Design review: a minibinder for a Flavobacteriales N-acetyltransferase

The target is an N-acetyltransferase from Flavobacteriales, or possibly one domain of it.

Target sequence: MEFVKTDDGKRGSVQLMDGTTEAGAMNYTWAGSDKIIIDHTHVNENYKGQGIGKQILENIIAWLRADNIKVMPLCPFAKAQFDKNADFRDVLM

The site spans strand residues including Arg11, Thr29, Ala31, Lys35, Ile37 and Met72, together with Leu74 and Met93 in loops and Lys79 in a helix. The 69-residue binder meets it mainly through helices 3 and 4.

Starting binder: SEEELDEILKGMSKEEMLKYFEKQIDKYAPDEDKKMLKSLKKDLKSWDKDDARNLIVIILEIIIKQGQQ

Folding the sequences together gives this model.
Amino acid sequence: MEFVKTDDGKRGSVQLMDGTTEAGAMNYTWAGSDKIIIDHTHVNENYKGQGIGKQILENIIAWLRADNIKVMPLCPFAKAQFDKNADFRDVLM
Amino acid sequence: SEEELDEILKGMSKEEMLKYFEKQIDKYAPDEDKKMLKSLKKDLKSWDKDDARNLIVIILEIIIKQGQQ
Repeated sequence: MEFVKTDDGKRGSVQLMDGTTEAGAMNYTWAGSDKIIIDHTHVNENYKGQGIGKQILENIIAWLRADNIKVMPLCPFAKAQFDKNADFRDVLM
Repeated sequence: SEEELDEILKGMSKEEMLKYFEKQIDKYAPDEDKKMLKSLKKDLKSWDKDDARNLIVIILEIIIKQGQQ
């Protein structure tokens, strides 16, 4: 599977693609040059139970660390992941 | 919807919009999010009005939808 990132300077999305099928996506919004808000998460029904959402979030966190960007998780899935995983919390706003 | 919120906020001054934003945070946002969301209001004071409105619309749609549950 491959990660596909799209970003227009205001909003962005990171998708996990299984060939031409979207396994899931996480959407974010820029809240300044060094901050994003995660505003939506979805996982394809056929891919549930495979850790798709967590994998996408891990990909985002790696990018945030590399570029010194902080995140506010507004969507319930992302909030829960930061609650479960203390090692993700260094990127929290 | 984002379209409805944009129309409402478009008619406000920047000061009115930032006050409206804070009121909606108080009313709808989860308690754990309120402090950080209010800190964005401070940052938004220096932004262009249209850019500030666009971000506020996105945030409000999320927190209002969550708070109506």

All structures and effects here are computed, by comparing predicted interfaces, and none is measured. Each variant is built on and compared with the current lead, initially the starting binder.

Variant 1. If tyrosine is engineered in place of Leu55, the target is predicted to find the binder a far looser partner. Leucine in helix 4 rests against the target's Ala31, whereas the variant has no reliable docking position. The ring may be too large for this close fit.

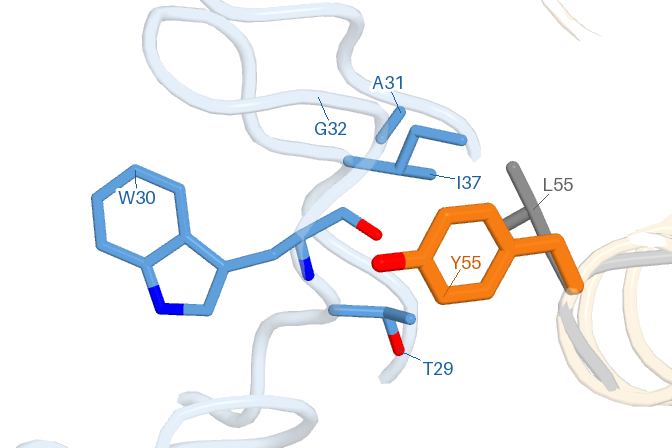
Tyrosine in place of Leu55, overlaid on the earlier pose near target Thr29 to Gly32 and Ile37, with the old side chain gray, the new one orange and target residues blue. The close-ups each come from a single predicted structure, whose polar contacts are dashed; the discussion ignores those that don't recur across predictions.

Variant 2. Swap in tryptophan for Gln66 and the binder is expected to end up weaker. Glutamine in helix 4 hydrogen-bonds to the backbone of target Leu74. Tryptophan instead lies against target Pro76, and Leu55 reaches target Thr29, but the added packing apparently cannot repay the lost bond.

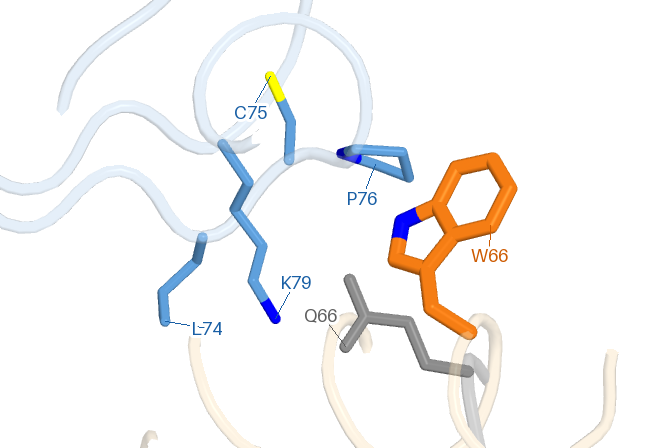
Tryptophan in place of Gln66, with target Leu74, Cys75, Pro76 and Lys79.

Variant 3. The mutant with methionine in place of Ile63 should bind about as avidly as the current lead. Neither side chain at this helix 4 position keeps in contact with the target. The edit is not kept.

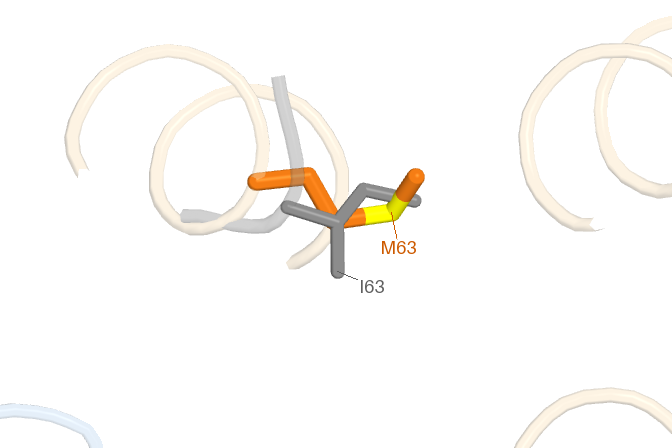
Methionine in place of Ile63, with no target residue close enough to draw.

Variant 4. There is reason to expect that tyrosine in place of Asp43 makes binding much weaker. Aspartate in helix 3 forms a salt bridge with target Lys35, while neutral tyrosine only leans on it. The binder also loses Asp33's contact with target Met72, Met36's with target Met93, and the Gln66 hydrogen bond, suggesting that the charge pair helps seat the wider interface.

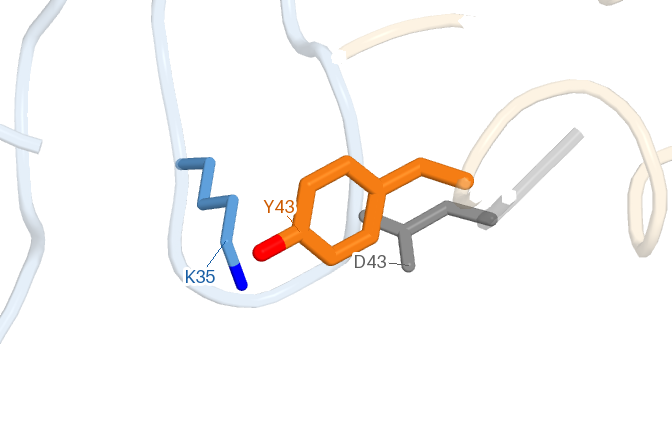
Tyrosine in place of Asp43, with target Lys35.

Variant 5. With aspartate in place of Glu32, predicted binding is essentially unaltered. The shorter side chain gives up the salt bridge to target Lys79, perhaps cheaply because the binder's neighboring Asp33 pairs with the same lysine. Glu32 stays.

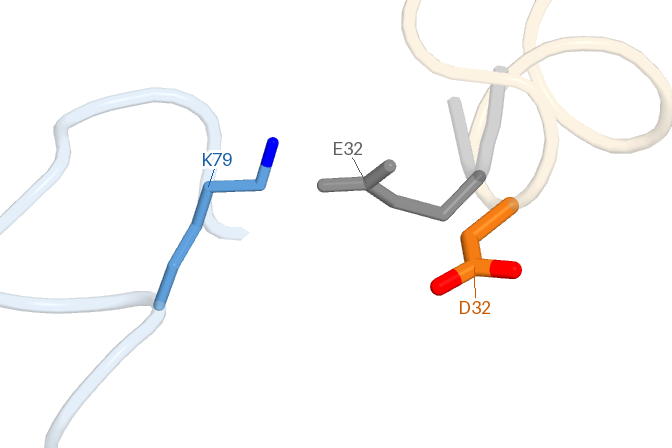
Aspartate in place of Glu32, with target Lys79.

Variant 6. Given arginine in place of Leu55, the binder is modelled as a looser partner. Packing on target Ala31 gives way to hydrogen bonds with the backbone of target Gly9 and Trp30. The binder's Asp33, Leu40 and Asp43 gain contacts, but Trp47 leaves target Ala31 and Ile62 leaves target Leu74. A compact nonpolar side chain seems to suit this spot better than a long charged one.

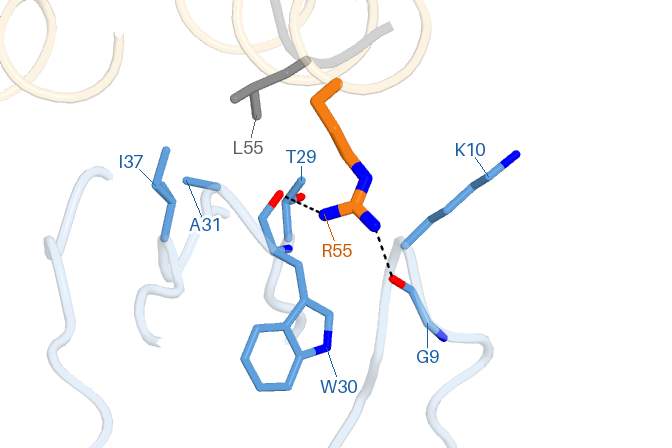
Arginine in place of Leu55, with target Gly9, Lys10, Trp30 and Ala31.

Variant 7. Swap in leucine for Ile62 and the result is a predicted weaker binder. Both isomers pack from helix 4 against target Asp39 and Leu74, so the contacts do not explain the loss.

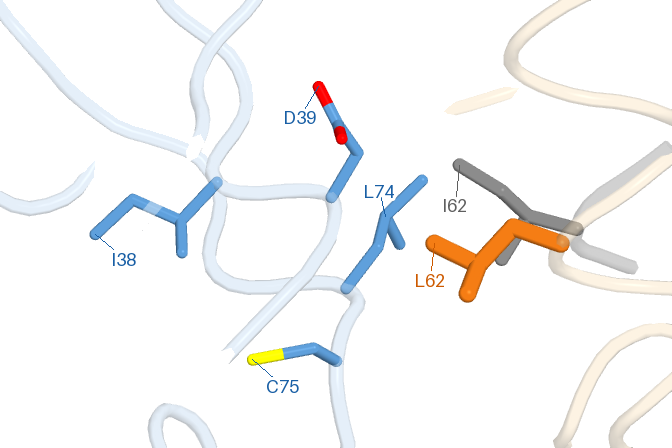
Leucine in place of Ile62, with target Ile38, Asp39, Leu74 and Cys75.

Variant 8. The mutant with histidine in place of Leu37 should bind far less avidly than the current lead. Histidine in helix 3 still touches target Met72, and Leu40 joins it, but Asp33 loses that methionine and Ile58 loses target Arg11. A polar ring is probably a poor match for the greasy methionine side chain.

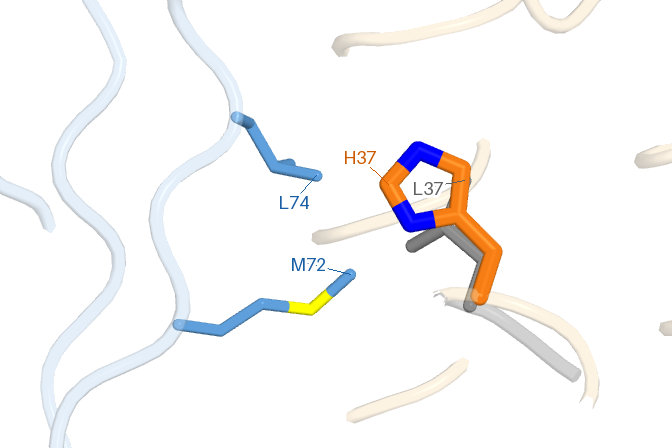
Histidine in place of Leu37, with the old binder overlaid on the new pose near target Met72 and Leu74.

Variant 9. Glutamate in place of Met36 is expected to make binding neither stronger nor weaker. It packs from helix 3 against target Met72 and Met93 as methionine does, though Asp33 slips off target Met72. Its methylene groups may provide enough contact while the charge stays exposed. Met36 is retained.

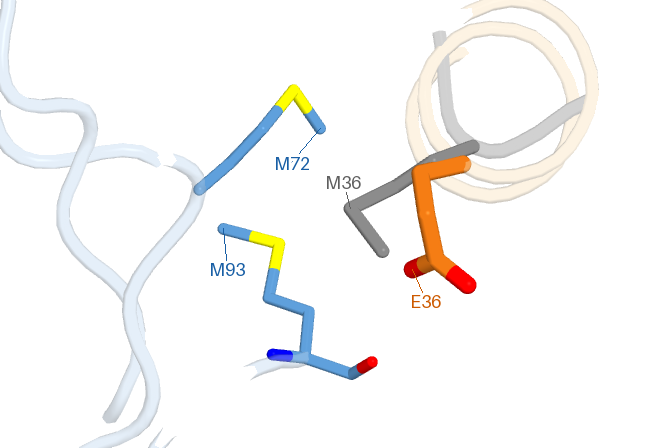
Glutamate in place of Met36, with target Met72 and Met93.

Variant 10. With tyrosines in place of Pro30 and Met36, glutamate in place of Asp51 and asparagine in place of Leu55, predicted binding is greatly reduced. Tyr36 keeps target Met72 but not Met93, and Asn55 adds a backbone hydrogen bond to its packing on target Ala31. Positions 30 and 51 lose faint contacts with target Lys79 and Lys10. The binder shifts, breaking the Asp43 salt bridge and Ile58's contact with target Arg11. No single edit can be blamed.

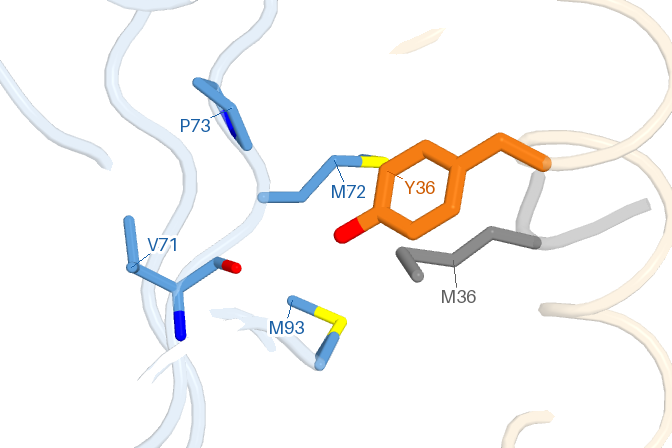
Tyrosine in place of Met36, with target Val71, Met72, Pro73 and Met93.

Variant 11. If lysine replaces Leu37, isoleucine Leu40, tyrosine Asp51 and phenylalanine Leu55, the target is predicted to find a much looser partner. No dependable pose emerges. A charge facing target Met72 and a ring facing target Ala31 are plausible causes, though neither is isolated here.

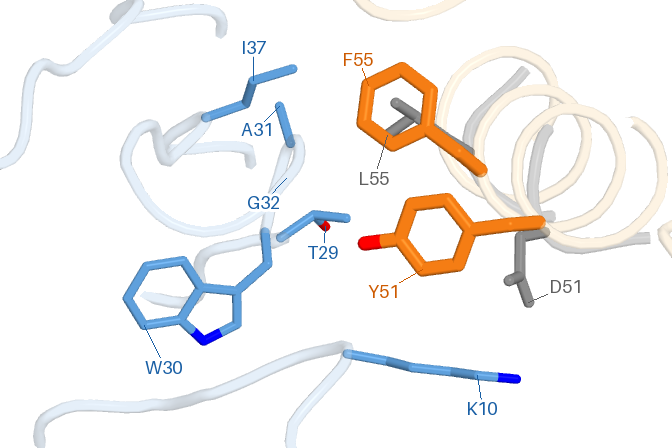
Phenylalanine in place of Leu55 and tyrosine in place of Asp51, with target Lys10, Thr29 to Gly32 and Ile37.

Variant 12. Swap in leucine for Met36, proline for Asp43, tyrosine for Leu55 and alanine for Ile62, and the binder is expected to end up far weaker. Its placement is again uncertain. Tyr55 alone has that effect in variant 1, and proline also removes the charge facing target Lys35 and may distort helix 3.

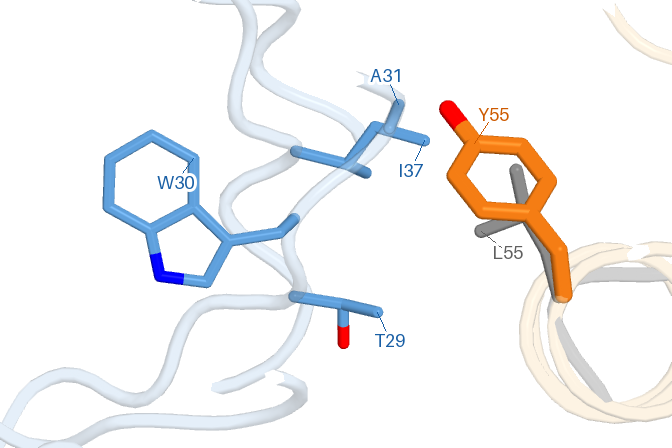
Tyrosine in place of Leu55, overlaid on the earlier pose near target Thr29, Trp30, Ala31 and Ile37.

Variant 13. The mutant with tryptophan in place of Ile58 should bind much less avidly than the current lead. Tryptophan in helix 4 keeps the packing on target Arg11 and Thr29, reaches target Asp39, and hydrogen-bonds to both Thr29 and Asp39. These richer contacts do not account for the loss, though the bulky ring may strain the fit.

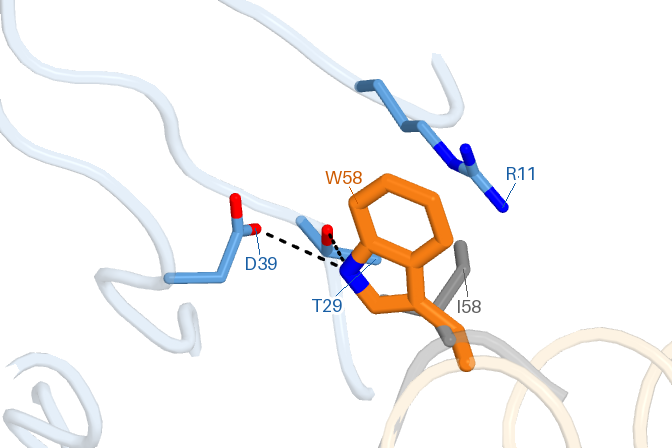
Tryptophan in place of Ile58, with target Arg11, Thr29 and Asp39.

Variant 14. There is reason to expect that arginine for Pro30, lysine for Glu32, valine for Met36 and isoleucine for Gln66 together make binding far weaker. The variant finds no convincing pose. It puts positive charges where the lead faces target Lys79, shortens the side chain at the target's methionines and removes the group that bonds to target Leu74. Any of these could contribute.

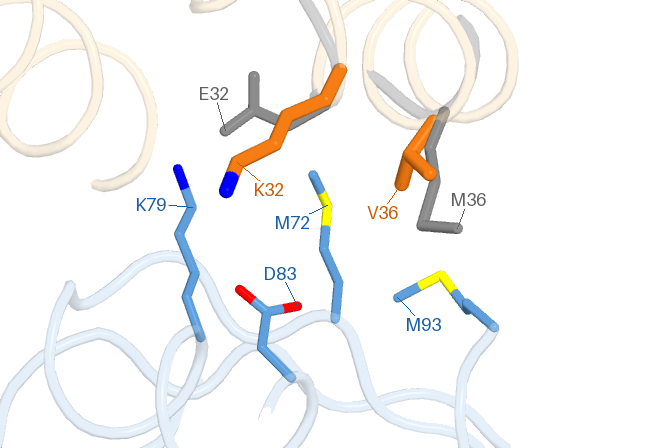
Valine in place of Met36 and lysine in place of Glu32, overlaid on the earlier pose near target Met72, Lys79, Asp83 and Met93.

Variant 15. With lysine in place of Glu2, threonine in place of Leu37, phenylalanine in place of Leu40 and leucine in place of Asp51, modelled binding is sharply reduced. Phe40 spreads over target Ala31, Ile37, Met72 and Met93, and Thr37 still meets target Met72. However, Lys2 in helix 1 turns a salt bridge with target Arg11 into a meeting of like charges. Ile58 loses that arginine, and Met36 trades target Met93 for Pro73. Repulsion and crowding are both possible causes.

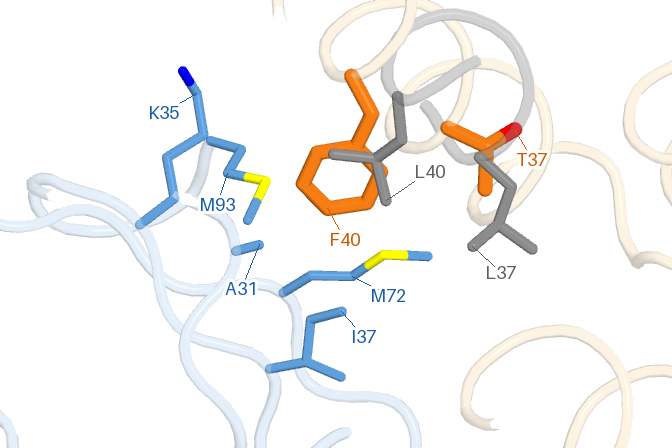
Phenylalanine in place of Leu40 and threonine in place of Leu37, with target Ala31, Lys35, Ile37, Met72 and Met93.

Variant 16. If phenylalanine is engineered in place of Asn54, the target is predicted to find the binder a far tighter partner. Asparagine in helix 4 only grazes target Lys10, while the ring packs against both Lys10 and Arg11, and Ile58 extends its contact to target Asp39. These long basic side chains probably offer the ring nonpolar surface and perhaps cation–π attraction. This variant becomes the current lead.

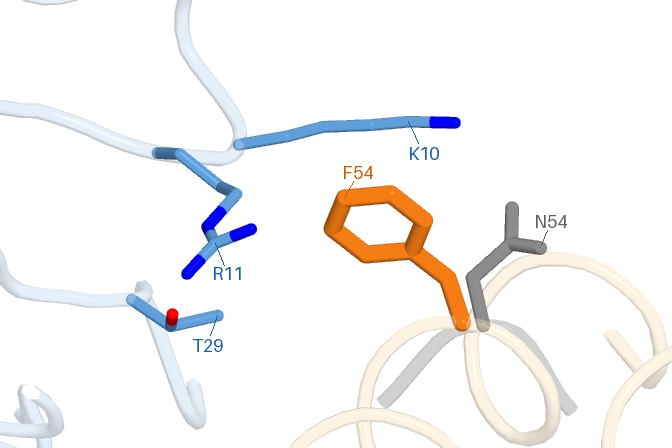
Phenylalanine in place of Asn54, with target Lys10, Arg11 and Thr29.

Variant 17. Swap in aspartate for Glu22 and the binder is expected to bind much like the current lead. The charge is conserved, and neither residue engages the target from helix 2. The edit is not carried forward.

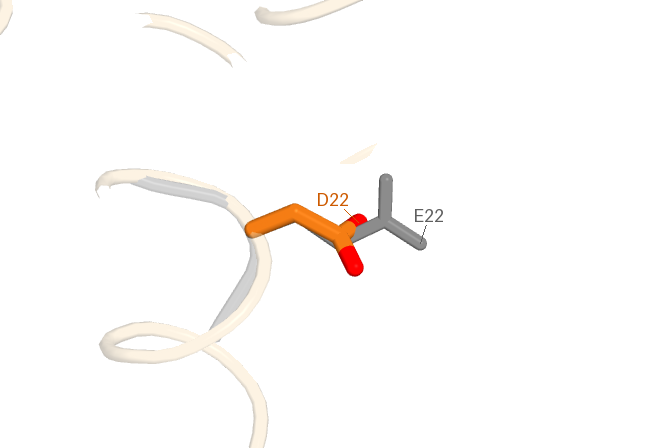
Aspartate in place of Glu22, with no target residue close enough to draw.

Variant 18. The mutant with alanines in place of Pro30 and Gly67, glutamate in place of Asp43 and threonine in place of Ile62 should bind more avidly than the current lead. Glu43 preserves the salt bridge to target Lys35, and Thr62 keeps target Leu74 while releasing Asp39. Gln66 gains target Pro76, and Glu2 pairs with target Arg11 as it does in the starting binder. Ala30 only brushes target Lys79, and Ala67 has no lasting contact but may stabilize helix 4. The credit cannot be divided, and all four edits are kept.

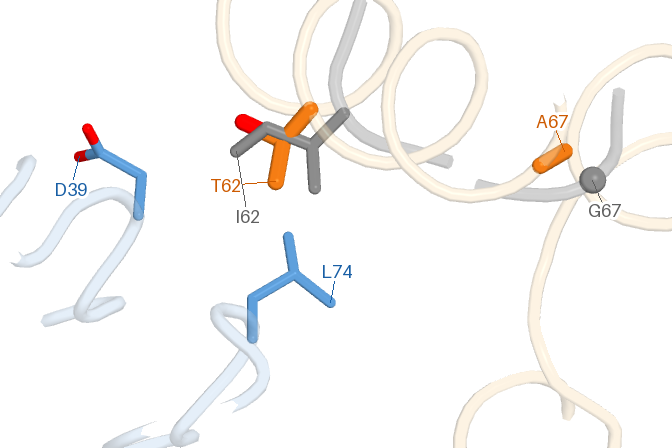
Threonine in place of Ile62 and alanine in place of Gly67, with target Asp39 and Leu74.

Variant 18 is the best design overall, carrying Ala30, Glu43, Phe54, Thr62 and Ala67. It has a confidently modelled interface and is predicted to bind far more strongly than the starting binder.

Final binder: SEEELDEILKGMSKEEMLKYFEKQIDKYAADEDKKMLKSLKKELKSWDKDDARFLIVIILETIIKQAQQ

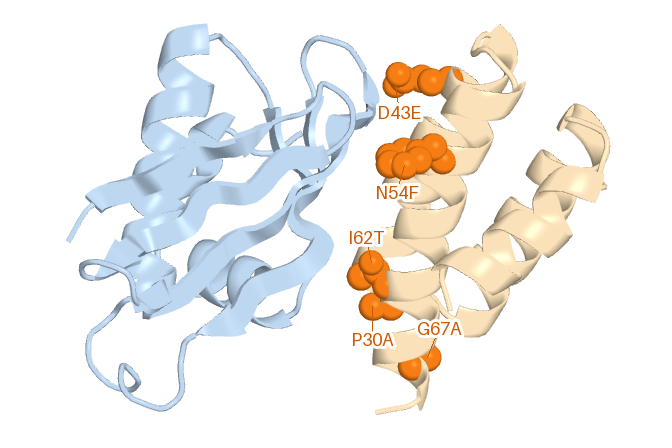
The final complex, with the target pale blue, the binder pale orange and side chains that differ from the start as orange spheres.

For this target, the predictions favor phenylalanine at binder position 54, against target Lys10 and Arg11, beside a core of medium-sized aliphatic residues: Leu55 on target Ala31, Ile58 on target Arg11 and Thr29, and Leu37 on target Met72. They also favor an acid at 43 for target Lys35 and glutamine at 66 for the backbone of target Leu74. The binder's Trp47 and Ile59 add packing, and Asp33 pairs with target Lys79, but none is varied. Glu2 and Asp51, which pair with target Arg11 and Lys10 in the final design, are changed only in combination.

Position 36 tolerates glutamate and position 32 aspartate. At 62, isoleucine is favored over leucine, and threonine is supported only alongside other edits. The predictions disfavor large rings at 43, 55, 58 and 66, arginine at 55, histidine at 37 and, less certainly, positive charges facing the target's basic residues. Extra contacts or hydrogen bonds alone are a poor guide to predicted binding at this site.